The surface this nanobody covers, on an archaeal DUF3795 domain-containing protein, is a patch of helices and connecting loops where hydrophobic side chains lie among charged ones. All structures and binding effects described here are predicted by a model, and none is an experimental finding.

Target sequence: MAEAIAYCGLDCSKCDAFIATQTEDLERMEQIAERWTRELGAQFTAQDTVCGGCLSSRISGWCQRICLIRPCAEKRGVETCAHCSDYQCEKLERFLSDEPKAREYLEATKKSLLDTN

Starting nanobody: QVQLQESGGGLVQAGGSLRLSCAASGYTSSIYSVGWYRQAPGKEREFVAAINIYGSTNYADSVKGRFTISRDNAKNTVYLQMNSLKPEDTAVYYCAATSIFYIEKRYWGQGTQVTVSS

Predicted structure:
């Protein structure tokens, strides 16, 4: 749970889909899928809500189909967006403008990298 | 950052019609879907309708056949056409947008009052 930080600095431990997966809460997965289907205008099943975290091999249908950051980070082979040579790219900055804790995490990561080398 | 502004609320007699607008500004390319929610005094906020960037829609059972959600991409505006209004539709109506970057992140408007008198 404490190691559930995404490439973009998001804390996956606060995501409903991640929590439902970690607790094996099948009824919660059904409720999440219904909410996603309702609010996103697309069909999601309970299985689509299963997520082991951004860095895991099993990510939710939201992460697979909609996220723009994760596929970029994976293709570039970076450990986090703070490790990328294009750190603070436009898509990351759009995301971080609404997520100050994710920004704090990436800034701290970047500072730590500079301090060790 | 996305800002949403609702308009079009007001007082209307039962059986009447009203059209709400939700205008988006700022990083509007960060929006995946826009929905309408409503909250009556002493009740929880409830889902009304949503439309995604592909034009697919969903409605709460309580409004199906009476309400229609649509959008005008050129104006970055989503509309809620409300027909056959009932007193139980009285609520503050909020538009909300879901971020393309994070499913738990929503952008909320300030709300617009709809009051349906008998």
């Amino acid at each position: 749970m404490a190691e559930a930080i995404a490439y973009c600095g998001l804390d996956c431990s606060k995501c409903d889909a991640f929590i439902a997966t970690q607790t094996e809460d099948l009824e919660r997965m059904e409720q999440i899928a219904e909410r996603w289907t309702r609010e996103l205008g697309a069909q999601f099943t309970a299985q689509d809500t299963v997520c082991g975290g951004c860095l895991s091999s099993r990510i939710s249908g939201w992460c697979q189909r909609i996220c723009l950051i994760r596929p970029c980070a994976e293709k570039r082979g970076v450990e986090t967006c703070a490790h990328c040579s294009d750190y603070q790219c436009e898509k990351l900055e759009r995301f971080l403008s609404d997520e100050p804790k994710a920004r704090e995490y990436l800034e701290a990561t970047k500072k730590s990298l500079l301090d060790t080398n | 950052q996305v800002q949403l502004q609702e308009s079009g609320g007001g007082l209307v007699q039962a059986g009447g019609s009203l059209r709400l607008s939700c205008a988006a500004s700022g990083y509007t390319s960060s929006i995946y879907s826009v929905g309408w929610y409503r909250q009556a005094p002493g009740k929880e906020r409830e889902f009304v309708a949503a439309i995604n960037i592909y034009g697919s829609t969903n409605y709460a059972d309580s409004v199906k056949g009476r309400f229609t959600i649509s959008r005008d991409n050129a104006k970055n505006t989503v509309y809620l056409q409300m027909n056959s209004l009932k007193p139980e539709d009285t609520a503050v109506y909020y538009c909300a947008a879901t971020s393309i970057f994070y499913i738990e992140k929503r952008y909320w408007g300030q709300g617009t009052q709809v009051t349906v008198s008998s």

Residues are numbered sequentially along each chain, not by an antibody scheme. The nanobody's CDR1, CDR2 and part of its framework gather around the target's stretch from Thr37 to Gly41, while CDR3 spreads over the target's Trp62, Leu68 and the region from Lys91 to Glu99. Each mutant is built from the baseline, the best design so far, and compared with it.

The first mutant pairs F101P with Y107E in CDR3, and its predicted affinity is far lower. In the baseline, binder Phe101 rests against the target's Leu68, Ile69, Lys91, Arg94 and Phe95, and binder Tyr107 hydrogen-bonds to target Asp98. The mutant cannot be placed reliably on the target. Proline probably covers too little of the phenylalanine's site, and glutamate would bring a negative charge toward Asp98, but the effects cannot be separated.

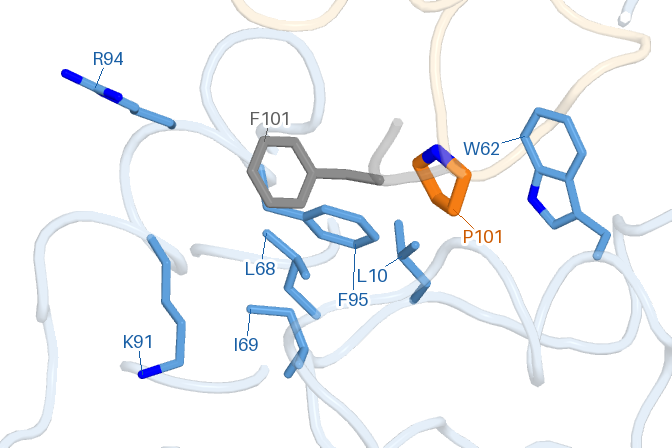
F101P near target Leu68, Ile69, Arg94 and Phe95, with the old side chain gray, the new one orange and target residues blue. Only one of the repeated predictions is pictured each time, with dashes for its possible hydrogen bonds; the text goes by what most predictions agree on, which may be fewer bonds.

Combining S33V in CDR1 with S56R in CDR2 is predicted to diminish binding sharply. Binder Ser33 hydrogen-bonds to the backbone of target Glu39, and binder Ser56 lies against target Gly41. No trustworthy pose emerges for the mutant. Valine has no hydroxyl to offer and arginine may be too bulky, so either could be responsible.

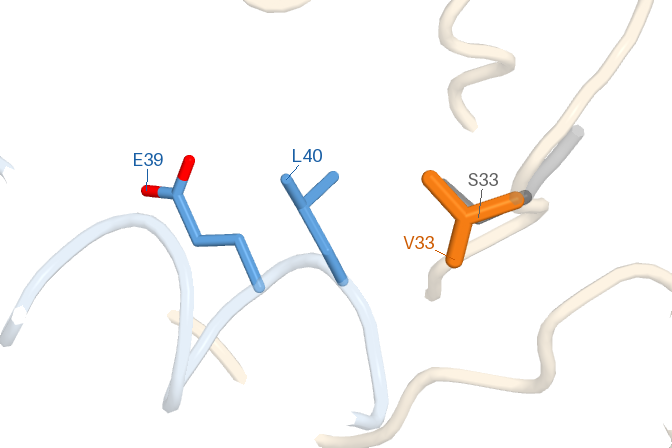
S33V beside target Glu39 and Leu40.

With R106Y alone, in CDR3, predicted affinity is much lower. Binder Arg106 forms a salt bridge with target Glu39, though it also sits near the like charge of target Arg35. The mutant's placement is uncertain, which suggests that this version of the loop depends on the salt bridge.

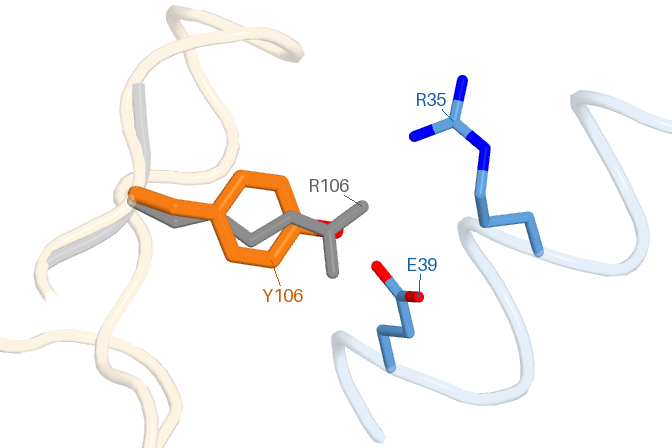
R106Y near target Arg35 and Glu39, with the mutant laid onto the baseline's pose.

E104Y together with R106N is predicted to diminish binding greatly. Binder Glu104 touches target Cys15 and hydrogen-bonds to the backbone of target Asp16, despite their matching charges. The mutations remove both this glutamate and the arginine that pairs with target Glu39. With no dependable pose to inspect, the cost of each is unknown.

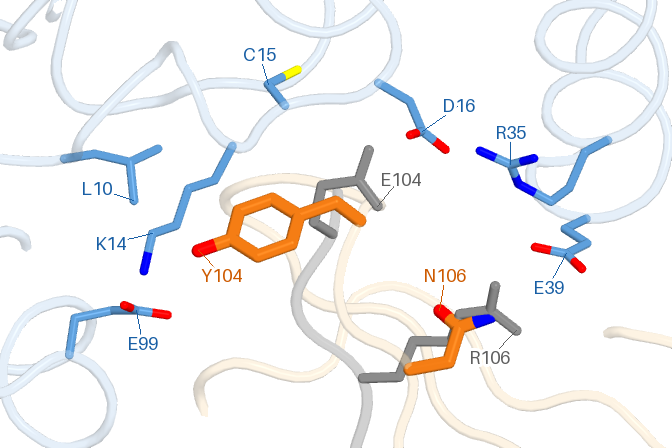
E104Y and R106N with target Cys15, Asp16, Arg35 and Glu39.

The CDR3 pair I103P and Y107W is predicted to boost binding. Binder Pro103 keeps the isoleucine's contacts with target Trp36 and Trp62 but gives up Leu40. Binder Trp107 still lies against target Asp98, without the tyrosine's hydrogen bond, and the backbone of binder Phe101 gains a hydrogen bond to target Trp62. Proline may steady the loop, or the larger ring may fit better. Both mutations enter the baseline.

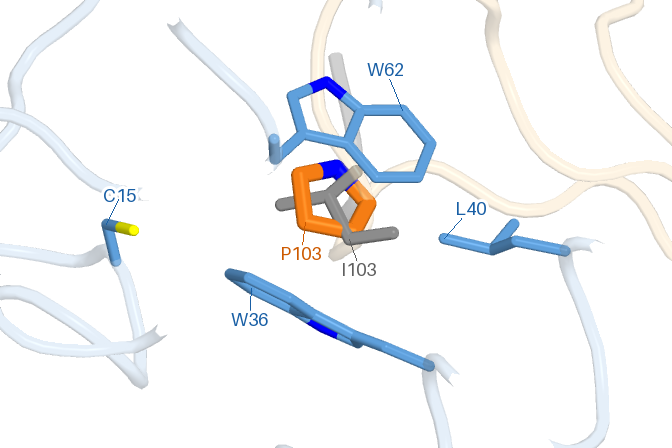
I103P among target Trp36, Leu40 and Trp62.

K105R, in CDR3, leaves predicted affinity about the same. The lysine lies against target Asp98, whereas arginine hydrogen-bonds to that residue's backbone and forms a salt bridge with target Glu99. Water may offset these additions, since it also solvates charged groups well. The baseline keeps lysine.

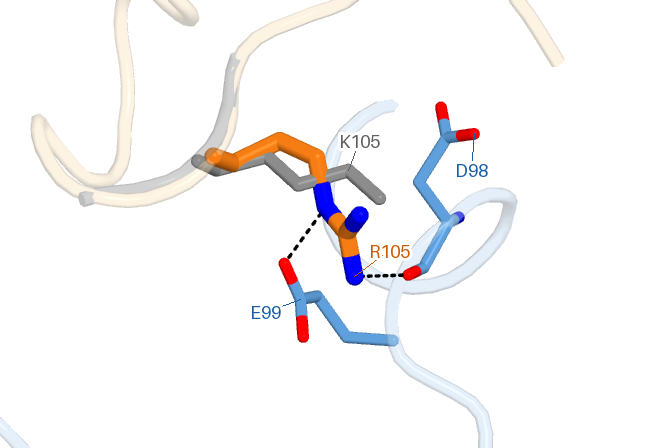
K105R next to target Asp98 and Glu99.

Predicted affinity is also essentially unchanged by S29A in CDR1. Alanine stays in contact with target Arg94 but loses the serine's hydrogen bonds to it, so those bonds appear to contribute little. The mutation is not carried forward.

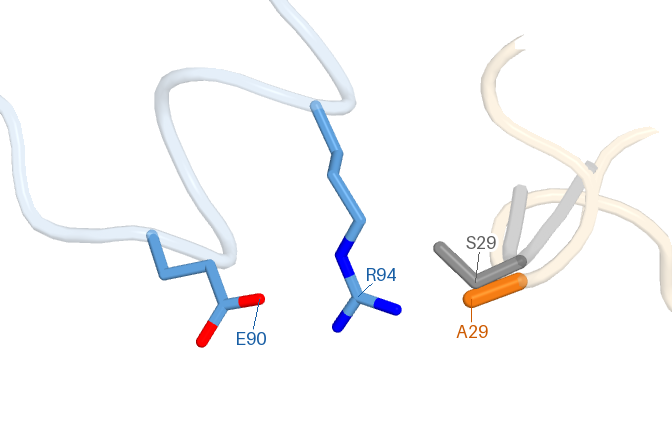
S29A near target Glu90 and Arg94.

For Y32R in CDR1 with Y102F in CDR3, predicted affinity is lower. Binder Arg32 still touches target Leu40 and Ile66 and adds a hydrogen bond to the Leu40 backbone. Binder Phe102, lacking a hydroxyl, loses the hydrogen bond to target Glu99 and trades contact with Phe95 for Cys15. The binder's Tyr37 and Ala50 also stop pressing against target Glu39. Either mutation could be unsettling the fit.

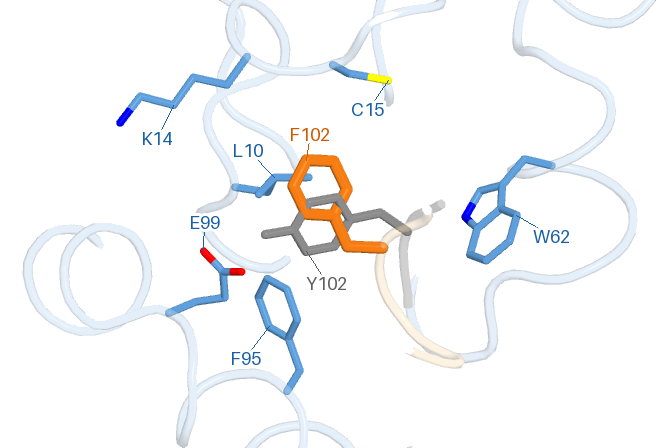
Y102F among target Leu10, Cys15, Phe95 and Glu99.

I100R, in CDR3, is predicted to boost binding. Isoleucine simply rests on target Leu68. Arginine keeps that contact, hydrogen-bonds to the backbone of target Ile66, and forms a main-chain hydrogen bond with Leu68. Its long stem and polar tip seem suited to a site offering both a hydrophobic side chain and exposed backbone. Binder Lys105 also gains a salt bridge with target Asp98, and Arg100 joins the baseline.

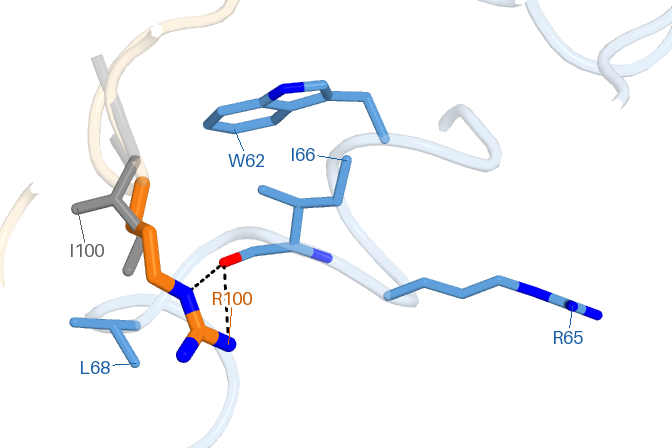
I100R beside target Trp62, Ile66 and Leu68.

Next door, S99G gives a lower predicted affinity. Serine and glycine alike only graze target Trp62 and Ile66, so direct contacts do not explain the result. Glycine may make CDR3 too flexible, which would fit binder Phe101 losing contact with target Leu68.

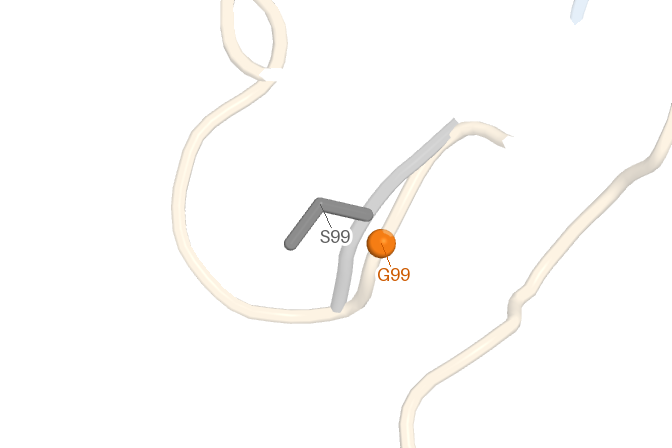
S99G, with no target residue close enough to be drawn.

E104L is predicted to diminish binding. Leucine removes the like-charge pairing with target Asp16, but it also abandons the hydrogen bond to that residue's backbone and the contact with target Cys15, and merely brushes target Arg35. The glutamate's interactions apparently outweigh its repulsion.

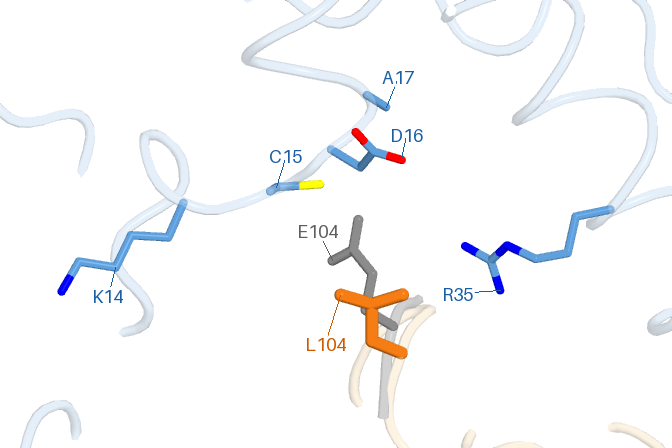
E104L near target Cys15, Asp16 and Arg35.

When Y32S is combined with P103L, predicted affinity is far lower. Binder Leu103 touches target Trp36 and Trp62 just as proline does, while binder Ser32 scarcely reaches target Leu40 and Ile66. The binder's Tyr37 also loses its hydrogen bond to target Glu39. The missing aromatic ring is a plausible cause, though losing proline's rigidity could contribute.

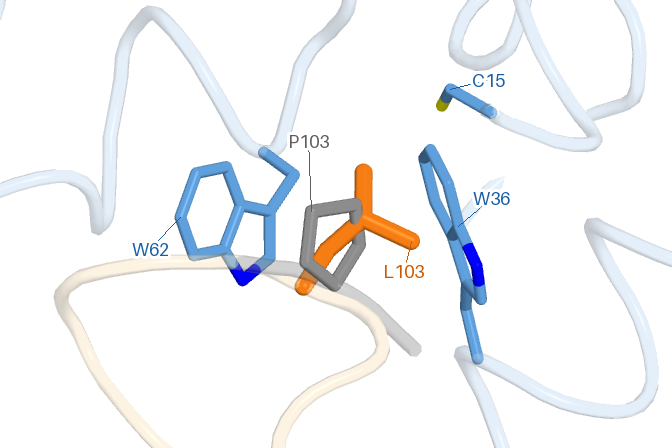
P103L with target Cys15, Trp36 and Trp62.

Predicted affinity is higher for Y102N with R106Y. Binder Asn102 keeps contact with target Leu10 and hydrogen-bonds to target Glu99, which Tyr102 does not do in this baseline. Binder Tyr106 lies against target Glu39 and hydrogen-bonds to both it and Arg35, replacing a salt bridge that came with a repulsion. Binder Arg100 loses its bond to target Ile66, and Lys105 its salt bridge, yet the pair wins and is carried forward. Since R106Y fares poorly in the starting design, its effect seems to depend on Asn102 or on the earlier CDR3 mutations.

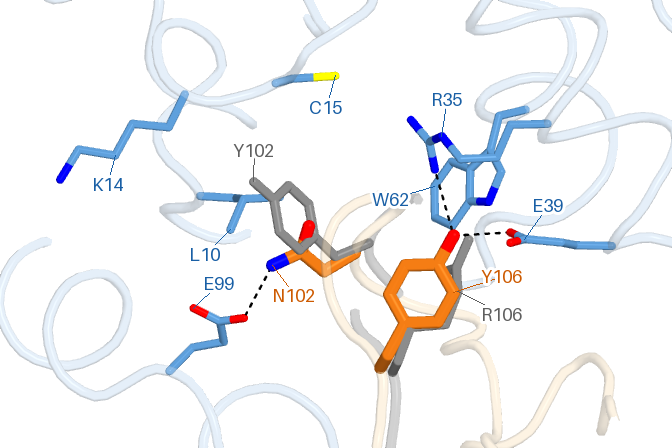
Y102N and R106Y with target Leu10, Arg35, Glu39 and Glu99.

Y32I on its own is predicted to diminish binding severely. Isoleucine keeps the contacts with target Leu40 and Ile66 and even adds Trp62. However, the binder's Tyr37 and Phe47 no longer press against target Glu39, and binder Thr98 leaves target Leu40. Every mutant replacing Tyr32 loosens the framework's contact with Glu39, suggesting that the ring helps seat the whole nanobody.

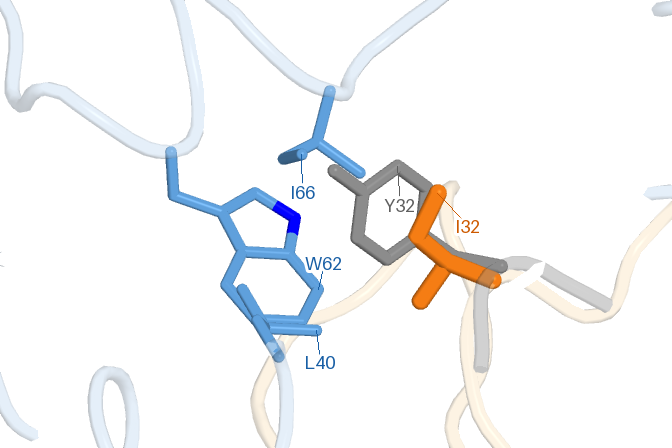
Y32I among target Leu40, Trp62 and Ile66.

In CDR2, N52Q with S56G yields a lower predicted affinity. Binder Asn52 hydrogen-bonds to the backbone of target Leu40, whereas the longer glutamine bonds to that of Glu39. Glycine loses the serine's contact with target Gly41, and the binder's Tyr37 and Phe47 again ease off Glu39. The original pair probably matches the spacing of this backbone better.

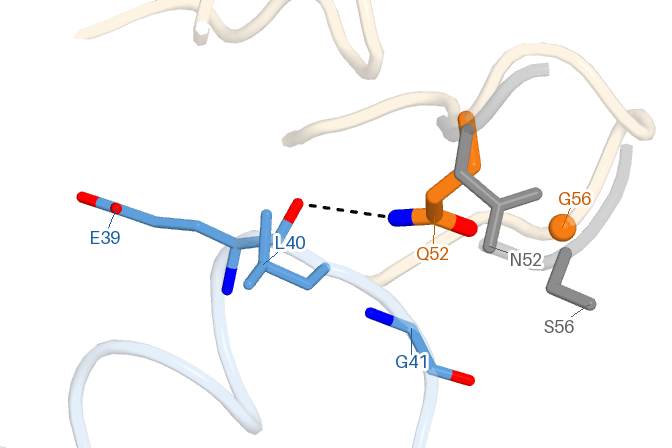
N52Q and S56G along target Glu39, Leu40 and Gly41.

R100I with N102S is predicted to diminish binding. Binder Ile100 still rests on target Leu68 but lacks the main-chain hydrogen bond, consistent with the earlier preference for arginine. Binder Ser102 loses the hydrogen bond to target Glu99 and hardly meets Leu10, perhaps because it is too short. Both losses may matter.

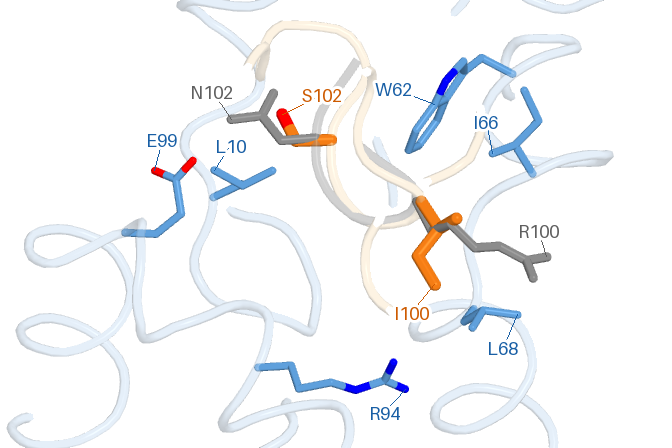
R100I and N102S with target Leu10, Ile66, Leu68 and Glu99.

For N52L with E104K, predicted affinity is much lower. Binder Leu52 touches target Leu40 and Gly41, but its side chain cannot hydrogen-bond to their backbone. Binder Lys104 might seem a natural partner for target Asp16, yet it loses contact with that residue and bonds to the backbone of target Lys14 instead. The loss of either original hydrogen bond could contribute.

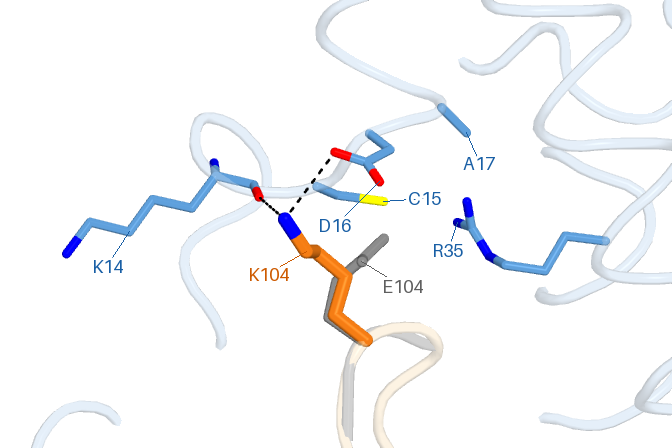
E104K near target Lys14, Cys15 and Asp16.

The best design overall carries I100R, Y102N, I103P, R106Y and Y107W, all in CDR3. Its interface is modelled with confidence, and its predicted affinity is far higher than that of the starting nanobody.

Final nanobody: QVQLQESGGGLVQAGGSLRLSCAASGYTSSIYSVGWYRQAPGKEREFVAAINIYGSTNYADSVKGRFTISRDNAKNTVYLQMNSLKPEDTAVYYCAATSRFNPEKYWWGQGTQVTVSS

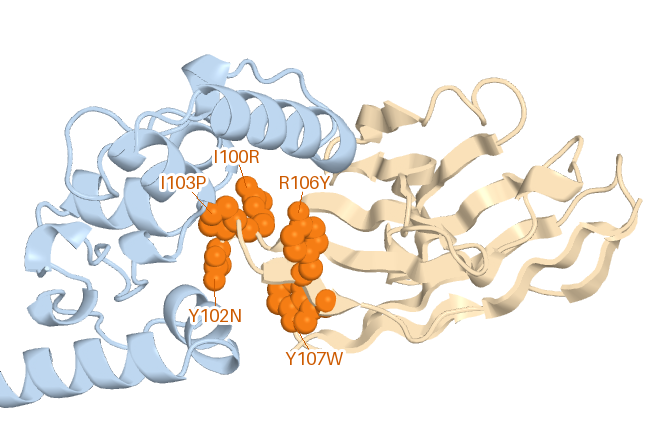
The final complex, with the target pale blue, the nanobody pale orange and the side chains that differ from the start as orange spheres.

Around the target's Glu39, Leu40 and Gly41, the predictions favor a binder with Tyr32 against the hydrophobic surface, Tyr37 and Phe47 close to Glu39, and short polar side chains at 33, 52 and 56. Tyr32 has the clearest support, since the other positions are either untested or changed only in pairs.

In CDR3, they favor arginine at 100 against target Leu68, an aromatic ring at 101 across Leu68, Ile69 and Phe95, and glutamate at 104 bonded to the Asp16 backbone. Proline at 103 by target Trp62 is favored together with tryptophan at 107 by Asp98. In that loop, asparagine at 102 and tyrosine at 106 are favored as a pair, supplying neutral hydrogen-bonding partners for target Glu99, Arg35 and Glu39. Binder positions 29 and 105 tolerate conservative changes.

The predictions argue against replacing the ring at 32, putting glycine at 99, exchanging Glu104 just to remove a like charge, or removing Arg106 while the rest of CDR3 is unchanged.